Client: The target is a Post-SET domain-containing protein from Mucoromycota.

Target sequence: MPATYTKEDTITDAEAVKKAYKPTHPGLFEVVYAEGSFNSELVASKDYKKDEVIVVVEGTTPGPKKYTSVQVSRDLHIELNSDLVFLNHSCDPSVSLDTDKMQLIANRDIKKGGPLTFFYPSSEWEMDQSFPCWCGAEKCSKSIQGAKYLSAETMDRYYVTSHIRELLNERGPEAAVAPPKKTT

Starting minibinder: QFYEALENIIPAQLEILKIIIKENFGVTQEEIDRLDQLSVEEWLQIFNAHEAKDYEREGELIDEFLERLQ

A model of the two together, with the target as the first chain:
Amino acid sequence: MPATYTKEDTITDAEAVKKAYKPTHPGLFEVVYAEGSFNSELVASKDYKKDEVIVVVEGTTPGPKKYTSVQVSRDLHIELNSDLVFLNHSCDPSVSLDTDKMQLIANRDIKKGGPLTFFYPSSEWEMDQSFPCWCGAEKCSKSIQGAKYLSAETMDRYYVTSHIRELLNERGPEAAVAPPKKTT
Amino acid sequence: QFYEALENIIPAQLEILKIIIKENFGVTQEEIDRLDQLSVEEWLQIFNAHEAKDYEREGELIDEFLERLQ
Repeated sequence: MPATYTKEDTITDAEAVKKAYKPTHPGLFEVVYAEGSFNSELVASKDYKKDEVIVVVEGTTPGPKKYTSVQVSRDLHIELNSDLVFLNHSCDPSVSLDTDKMQLIANRDIKKGGPLTFFYPSSEWEMDQSFPCWCGAEKCSKSIQGAKYLSAETMDRYYVTSHIRELLNERGPEAAVAPPKKTT
Repeated sequence: QFYEALENIIPAQLEILKIIIKENFGVTQEEIDRLDQLSVEEWLQIFNAHEAKDYEREGELIDEFLERLQ
């Protein structure tokens, strides 16, 4: 019979993460786990200058569109297979994910310990899951569902990858009507 | 802000959960790789059991899914 875990054997979530976590990109960035909420962020392990290539994204595998995948072209999705999965969304992103060159690039100077965030609609046209955004940015979109549901005016404030630019041009300037929001 | 009614799991939360179940249940990396076949709905069952601190149910779900998966 497979081993069943009891309450006395359970360590805290933070202790488990601290014990087992090994950075996939030591010296570049690492995950910080926030106790008690499954919250995490990816933070810089060193200073970066605006426009610096932080990393060339490698080790990815192509696959079907799934809740874990990242869209990299009109019809192609990949699994990141690294700590890059911990990049949170922000409407004031510190980095851009260039899916044409497969590079993560600093949008501004980033100090060691600073969060690495990107704008998910910059590469995601239509997401299978939508979620509320709590980034706190002044022009926050509040709900993130993909570029399809954002106006061209909104998207013009952000870096976007080539497939998103093409799809926006084909759609036109007005956002598509979004489905009803999911709860938080 | 409440977290108890999560209807979706995002990739980062899933990766944290995988780390935790490896430590708490002795699940191997090979078994985690098999669990990667689970749907979001199946992963949410494990996640919700964990959040409810129902570790017996969490372990049962992991065992049931692994028995089905190659």

Consultant: All structures and outcomes here are computational predictions of the interface, not measurements.

Client: The first trial changes binder isoleucine 16 to valine, asparagine 24 to aspartate and glutamate 51 to isoleucine. What happens?

Consultant: Ile16 nestles among target Val17, Tyr33, Phe38, Ser40 and Phe86, Asn24 grazes target Ile11, and Glu51 meets target Phe38. Predicted affinity decreases sharply. No reliable binding mode emerges, and the substitutions' effects cannot be separated.

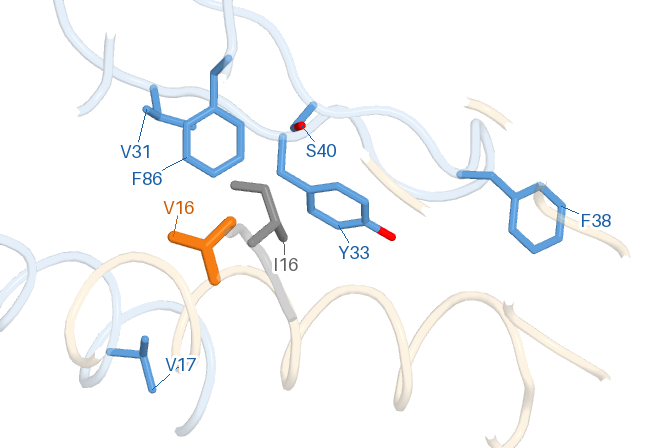
Isoleucine 16 (gray) to valine (orange), with target residues including Tyr33, Phe38 and Phe86 in blue. These views use one predicted model apiece and draw its polar contacts as dashes; the discussion ignores those that don't recur across predictions.

Client: What about glutamate 7 to lysine, glutamate 23 to phenylalanine and tyrosine 55 to tryptophan?

Consultant: Glu23 touches target Ala16 and Ala20 and forms a salt bridge with Lys19. Glu7 brushes target Lys182, and Tyr55 skims target Tyr5 and Lys7. This is expected to be a much weaker binder. Its placement is uncertain, but losing the salt bridge may contribute.

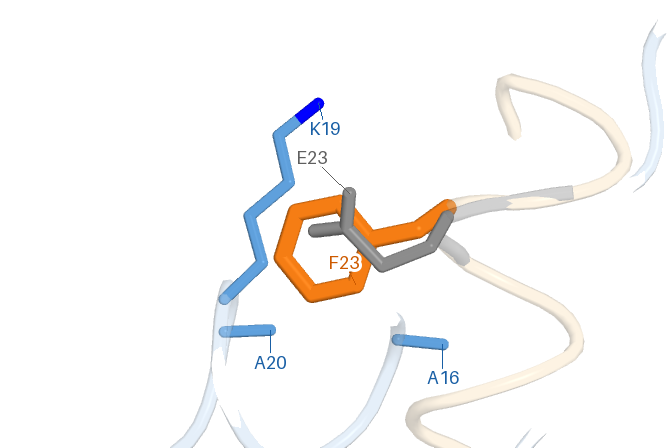
Glutamate 23 to phenylalanine, overlaid on the earlier pose near target Ala16, Lys19 and Ala20.

Client: And isoleucine 16 to valine alone?

Consultant: Shortening this contact with the target's aromatic cluster is expected to reduce affinity. The complex is unresolved, though valine, one carbon smaller, plausibly underfills the site.

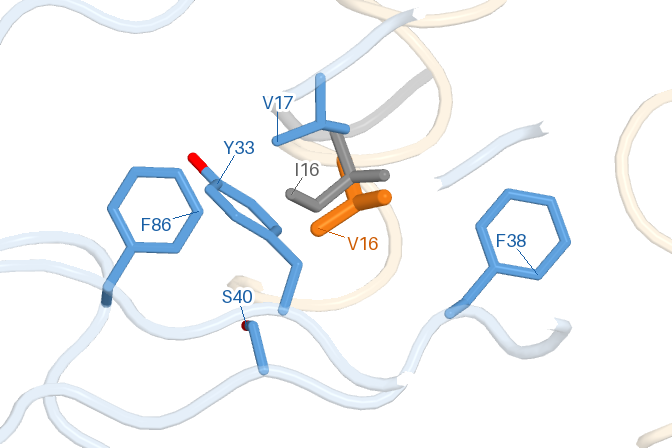
Isoleucine 16 to valine beside target Tyr33, Phe38 and Phe86.

Client: How does glutamate 23 to arginine fare?

Consultant: Replacing the partner of target Lys19 is expected to hurt badly. No dependable pose results, perhaps because attraction gives way to repulsion between positive charges.

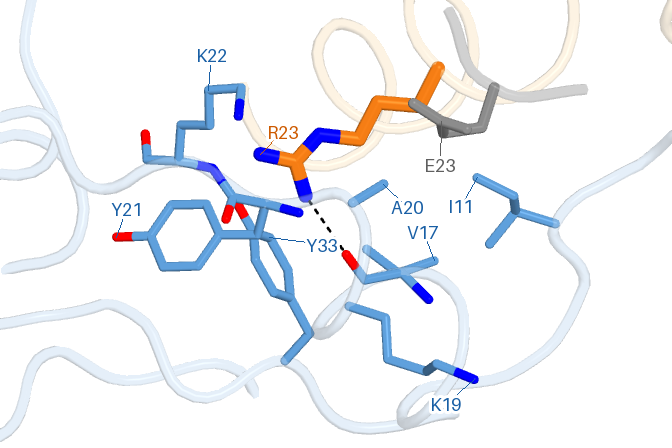
Glutamate 23 to arginine near target Lys19 and Ala20.

Client: Proline 11 to tyrosine?

Consultant: Pro11 starts the binder's first helix, against target Thr68. Predicted affinity decreases steeply. The binder finds no clear position; tyrosine may be too bulky, or lack proline's ability to shape the helix start.

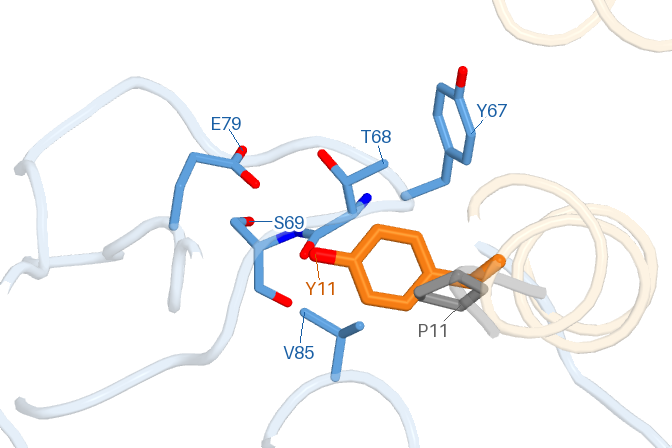
Proline 11 to tyrosine, overlaid on the earlier pose near target Tyr67 and Thr68.

Client: What of asparagine 8 to glutamine, glutamate 15 to glutamine and valine 40 to phenylalanine?

Consultant: The original residues contact target Gln129, Phe86 and Tyr67, respectively. The combination is expected to hurt. Without a trustworthy pose, the cause stays open.

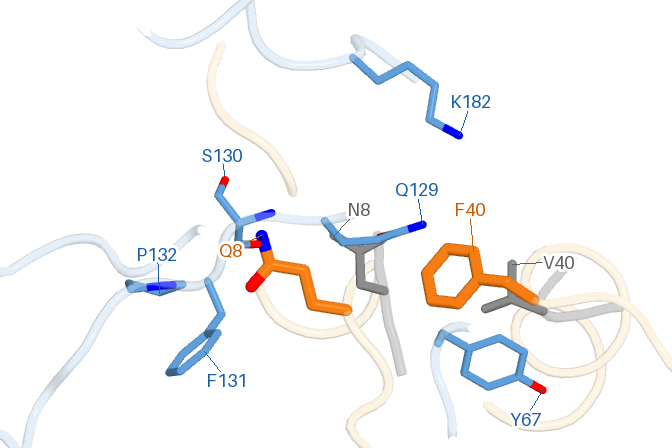
Asparagine 8 to glutamine and valine 40 to phenylalanine near target Tyr67 and Gln129.

Client: And leucine 6 to arginine?

Consultant: Leu6 lies in a loop with no consistent target contact. The substitution is expected to enhance affinity, so it enters the parent sequence, the best design so far. Arg6 only grazes target Ser37, while binder Asn24 gains target Lys7 and binder Ile16 loses target Val17. These shifts do not clearly explain the gain.

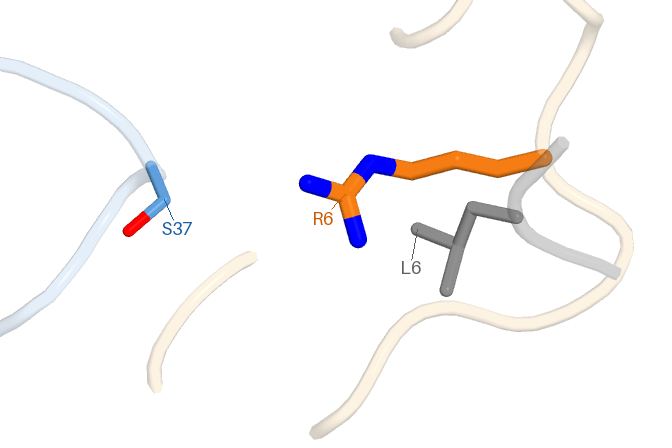
Leucine 6 to arginine near target Ser37, with the old binder overlaid on the new pose.

Client: What does glutamate 23 to asparagine do?

Consultant: Glu23 still touches target Ala16 and pairs with Lys19. Predicted affinity decreases greatly, and the binding mode becomes unclear. All three replacements tried here remove the negative charge, suggesting that the salt bridge matters.

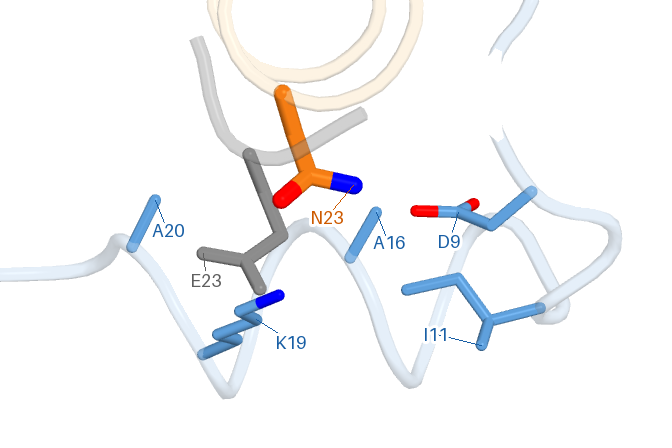
Glutamate 23 to asparagine near target Ala16 and Lys19.

Client: Isoleucine 20 to tryptophan, valine 27 to methionine and glutamate 31 to leucine?

Consultant: Ile20 rests against target Asp13, Val17 and Phe38. Binder Val27 and Glu31 both touch target Tyr5, the glutamate with a hydrogen bond. A far weaker binder is expected, with no settled placement. Crowding by tryptophan or loss of that bond could be responsible.

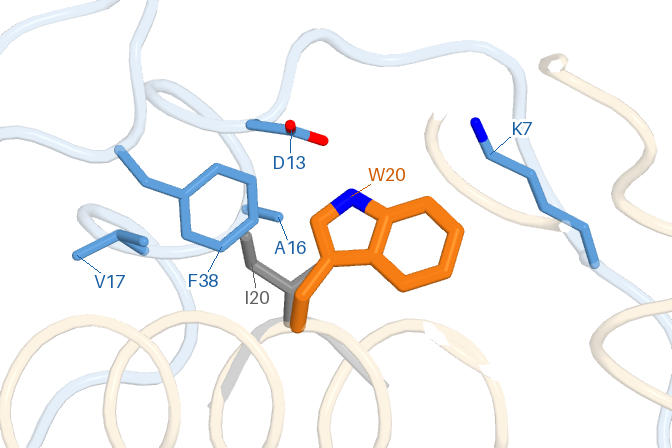
Isoleucine 20 to tryptophan, overlaid on the earlier pose near target Asp13, Val17 and Phe38.

Client: How about glutamate 51 to histidine?

Consultant: Glu51, in the third helix, leans on target Phe38 near the likewise negative Asp13. The substitution is expected to reduce affinity severely. Easing that repulsion apparently isn't enough, and the uncertain structure offers no explanation.

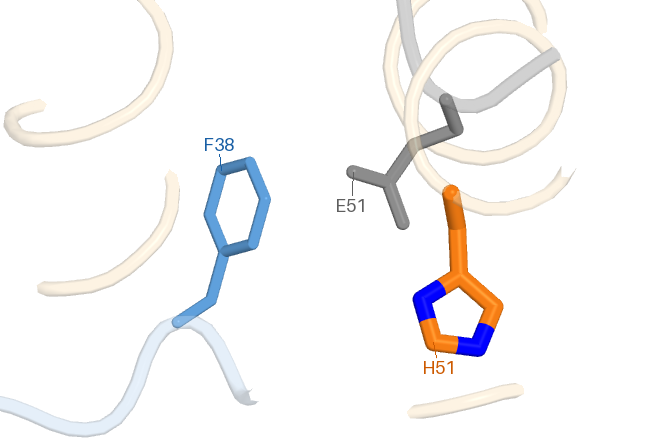
Glutamate 51 to histidine beside target Phe38.

Client: And isoleucine 16 to valine, now with Arg6 present?

Consultant: Here Ile16 contacts target Tyr33, Phe38, Ser40 and Phe86. Valine is expected to hurt greatly. Again no reliable complex forms, consistent with this site needing a longer side chain.

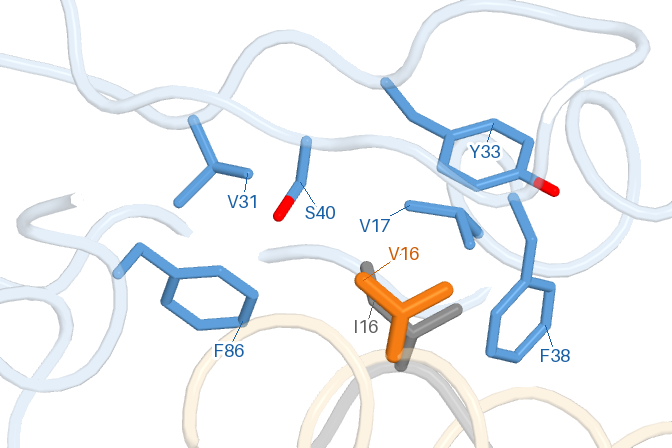
Isoleucine 16 to valine among target Tyr33, Phe38, Ser40 and Phe86.

Client: Alanine 12 to phenylalanine?

Consultant: Ala12, in the first helix, sits against target Phe86. Predicted affinity decreases sharply. The pose is doubtful, but space that suits a methyl group may not admit a ring.

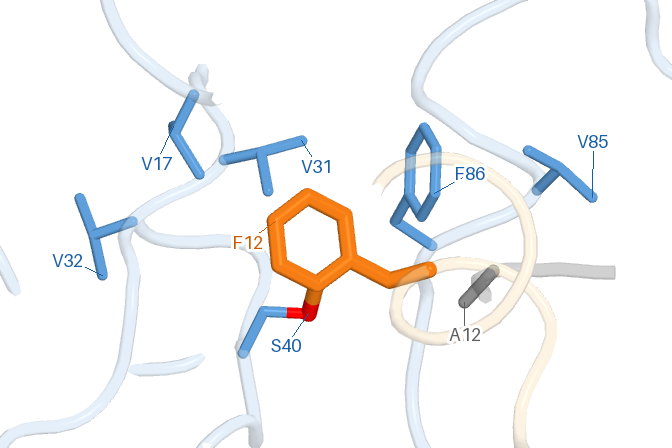
Alanine 12 to phenylalanine near target Val85 and Phe86.

Client: What happens with histidine 50 to asparagine?

Consultant: His50 touches target Asp13 and Phe38, hydrogen-bonding to the aspartate. This is expected to be a much weaker binder. Asn50 scarcely reaches either, and binder Asn24 and Phe25 lose contacts along target Thr6 to Glu8. New contacts with target Gln129 and Val17 apparently cannot compensate for the shorter side chain.

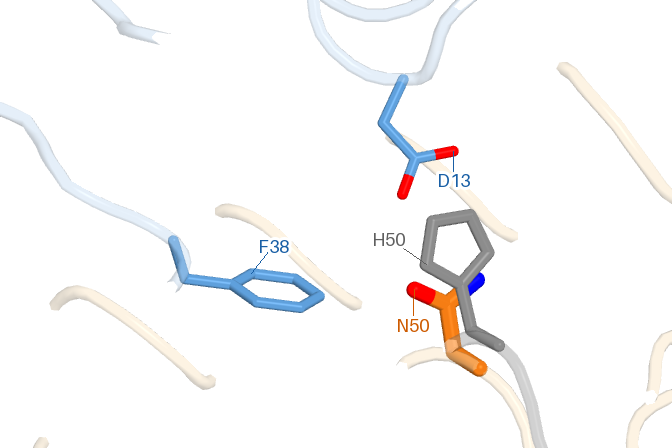
Histidine 50 to asparagine beside target Asp13 and Phe38.

Client: Asparagine 24 to phenylalanine?

Consultant: Asn24, late in the first helix, touches target Lys7 and shares a backbone hydrogen bond with Glu8. Predicted affinity increases, and Phe24 joins the parent sequence. It keeps both interactions and adds target Ile11, Thr12, Asp13 and Ala16, probably burying more surface. Elsewhere, binder Asp63 gains target Tyr5, while binder Ile16 loses target Ser40.

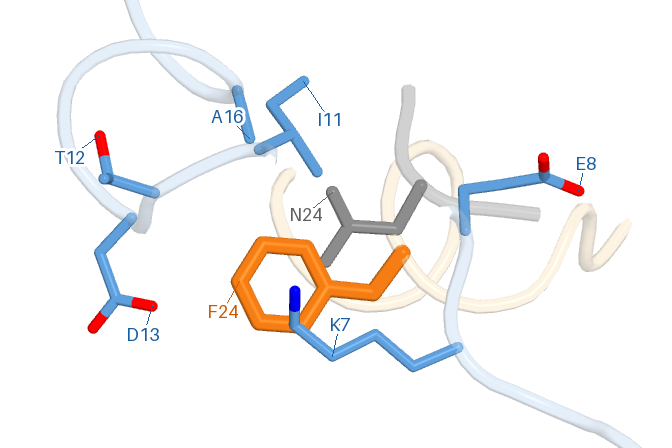
Asparagine 24 to phenylalanine near target Lys7, Ile11 and Ala16.

Client: What about isoleucine 10 to threonine, isoleucine 16 to methionine and phenylalanine 24 to asparagine?

Consultant: Loop residue Ile10 has no stable partner, Ile16 meets target Tyr33, Phe38 and Phe86, and Phe24 holds the patch just described. Together the substitutions are expected to help, and all enter the parent sequence. Thr10 reaches target Phe131, Met16 keeps the aromatic contacts and adds target Val17, and Asn24 retains only target Lys7. Binder Asn8 and Pro11 gain target Pro132 and Tyr120, respectively, and binder Ile9 makes a backbone hydrogen bond to target Tyr67, though some packing on Tyr67 and Tyr5 disappears. A better-seated loop and methionine's reach may outweigh the losses, but neither is tested alone.

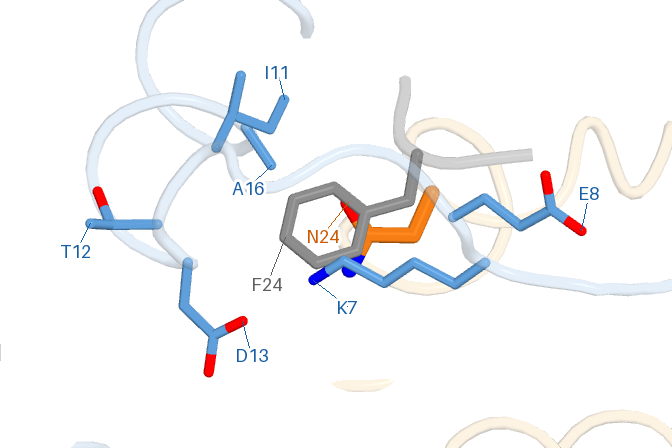
Phenylalanine 24 to asparagine near target Lys7, Ile11 and Ala16.

Client: Lysine 18 to arginine?

Consultant: Lys18, in the first helix, lightly touches target Thr68. The substitution is expected to reduce affinity. Arg18 hydrogen-bonds to Thr68, and contacts form with target Asp13 and Tyr5, but binder Pro11 loses target Met127. That nonpolar contact may be worth more than the gains.

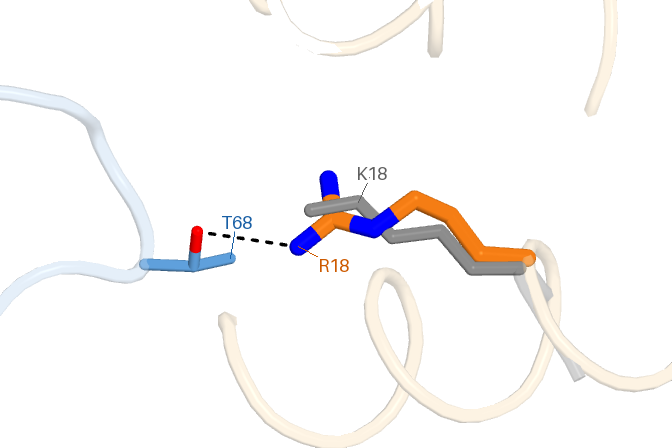
Lysine 18 to arginine beside target Thr68.

Client: And isoleucine 9 to leucine, threonine 10 to serine and valine 40 to phenylalanine?

Consultant: Ile9 has its backbone bond to target Tyr67, Thr10 touches target Phe131, and Val40 meets target Tyr67 and Gln129. Predicted affinity decreases greatly. Phe40 keeps valine's partners, but Leu9 and Ser10 disengage, and binder Pro11 loses target Met127 and Phe131. The loop may need side chains branched near the backbone, or phenylalanine may displace it.

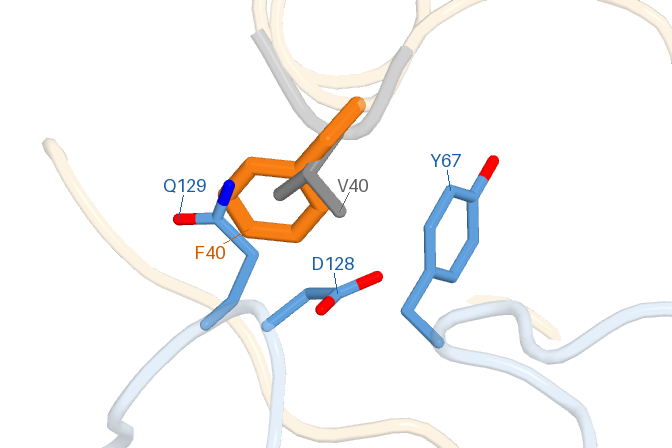
Valine 40 to phenylalanine near target Tyr67 and Gln129.

Client: Glutamate 15 to phenylalanine?

Consultant: Glu15 hydrogen-bonds to target Thr68 and lies against Val85 and Phe86. The substitution is expected to hurt severely. No convincing pose remains, possibly because the ring adds bulk and cannot accept that bond.

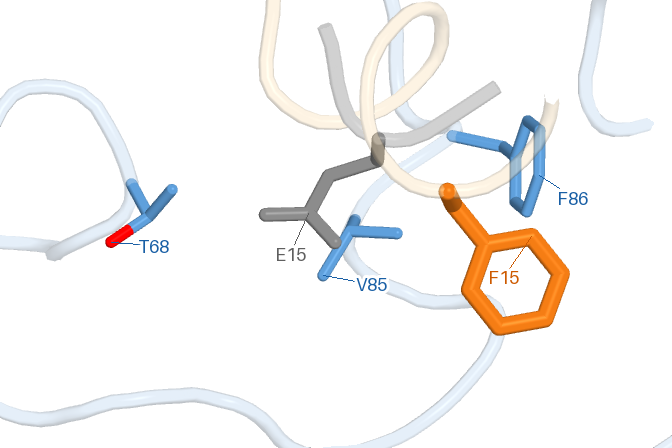
Glutamate 15 to phenylalanine near target Thr68, Val85 and Phe86.

Client: Which design is best overall?

Consultant: The one carrying leucine 6 to arginine, isoleucine 10 to threonine and isoleucine 16 to methionine. Its interface is confidently modelled, and it is expected to be a much stronger binder than the start.

Final sequence: QFYEARENITPAQLEMLKIIIKENFGVTQEEIDRLDQLSVEEWLQIFNAHEAKDYEREGELIDEFLERLQ

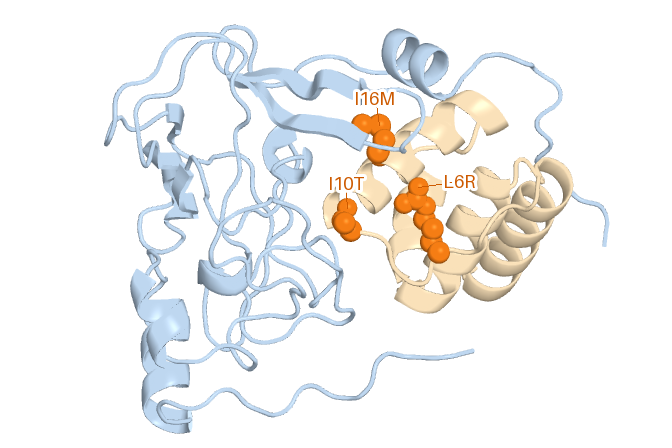
The final complex, with the target pale blue, the binder pale orange and side chains differing from the start as orange spheres.

Client: What does this target want from a binder?

Consultant: The predictions favor a helix presenting nonpolar side chains to target Val17, Tyr33, Phe38 and Phe86, with small alanine at binder position 12, methionine or isoleucine at 16, and isoleucine at 20. Around that core, they favor polar anchors: binder Glu23 to target Lys19, binder His50 to target Asp13, and binder Glu15 to target Thr68. They also favor keeping Arg6 and Glu51, and seating binder residues 8 to 11 against target Tyr67 and Phe131. They disfavor aromatic rings at 11, 12 and 15, shorter side chains at 16 and 50, and losing the negative charge at 23. Position 24 welcomes a ring, although the best design does without it.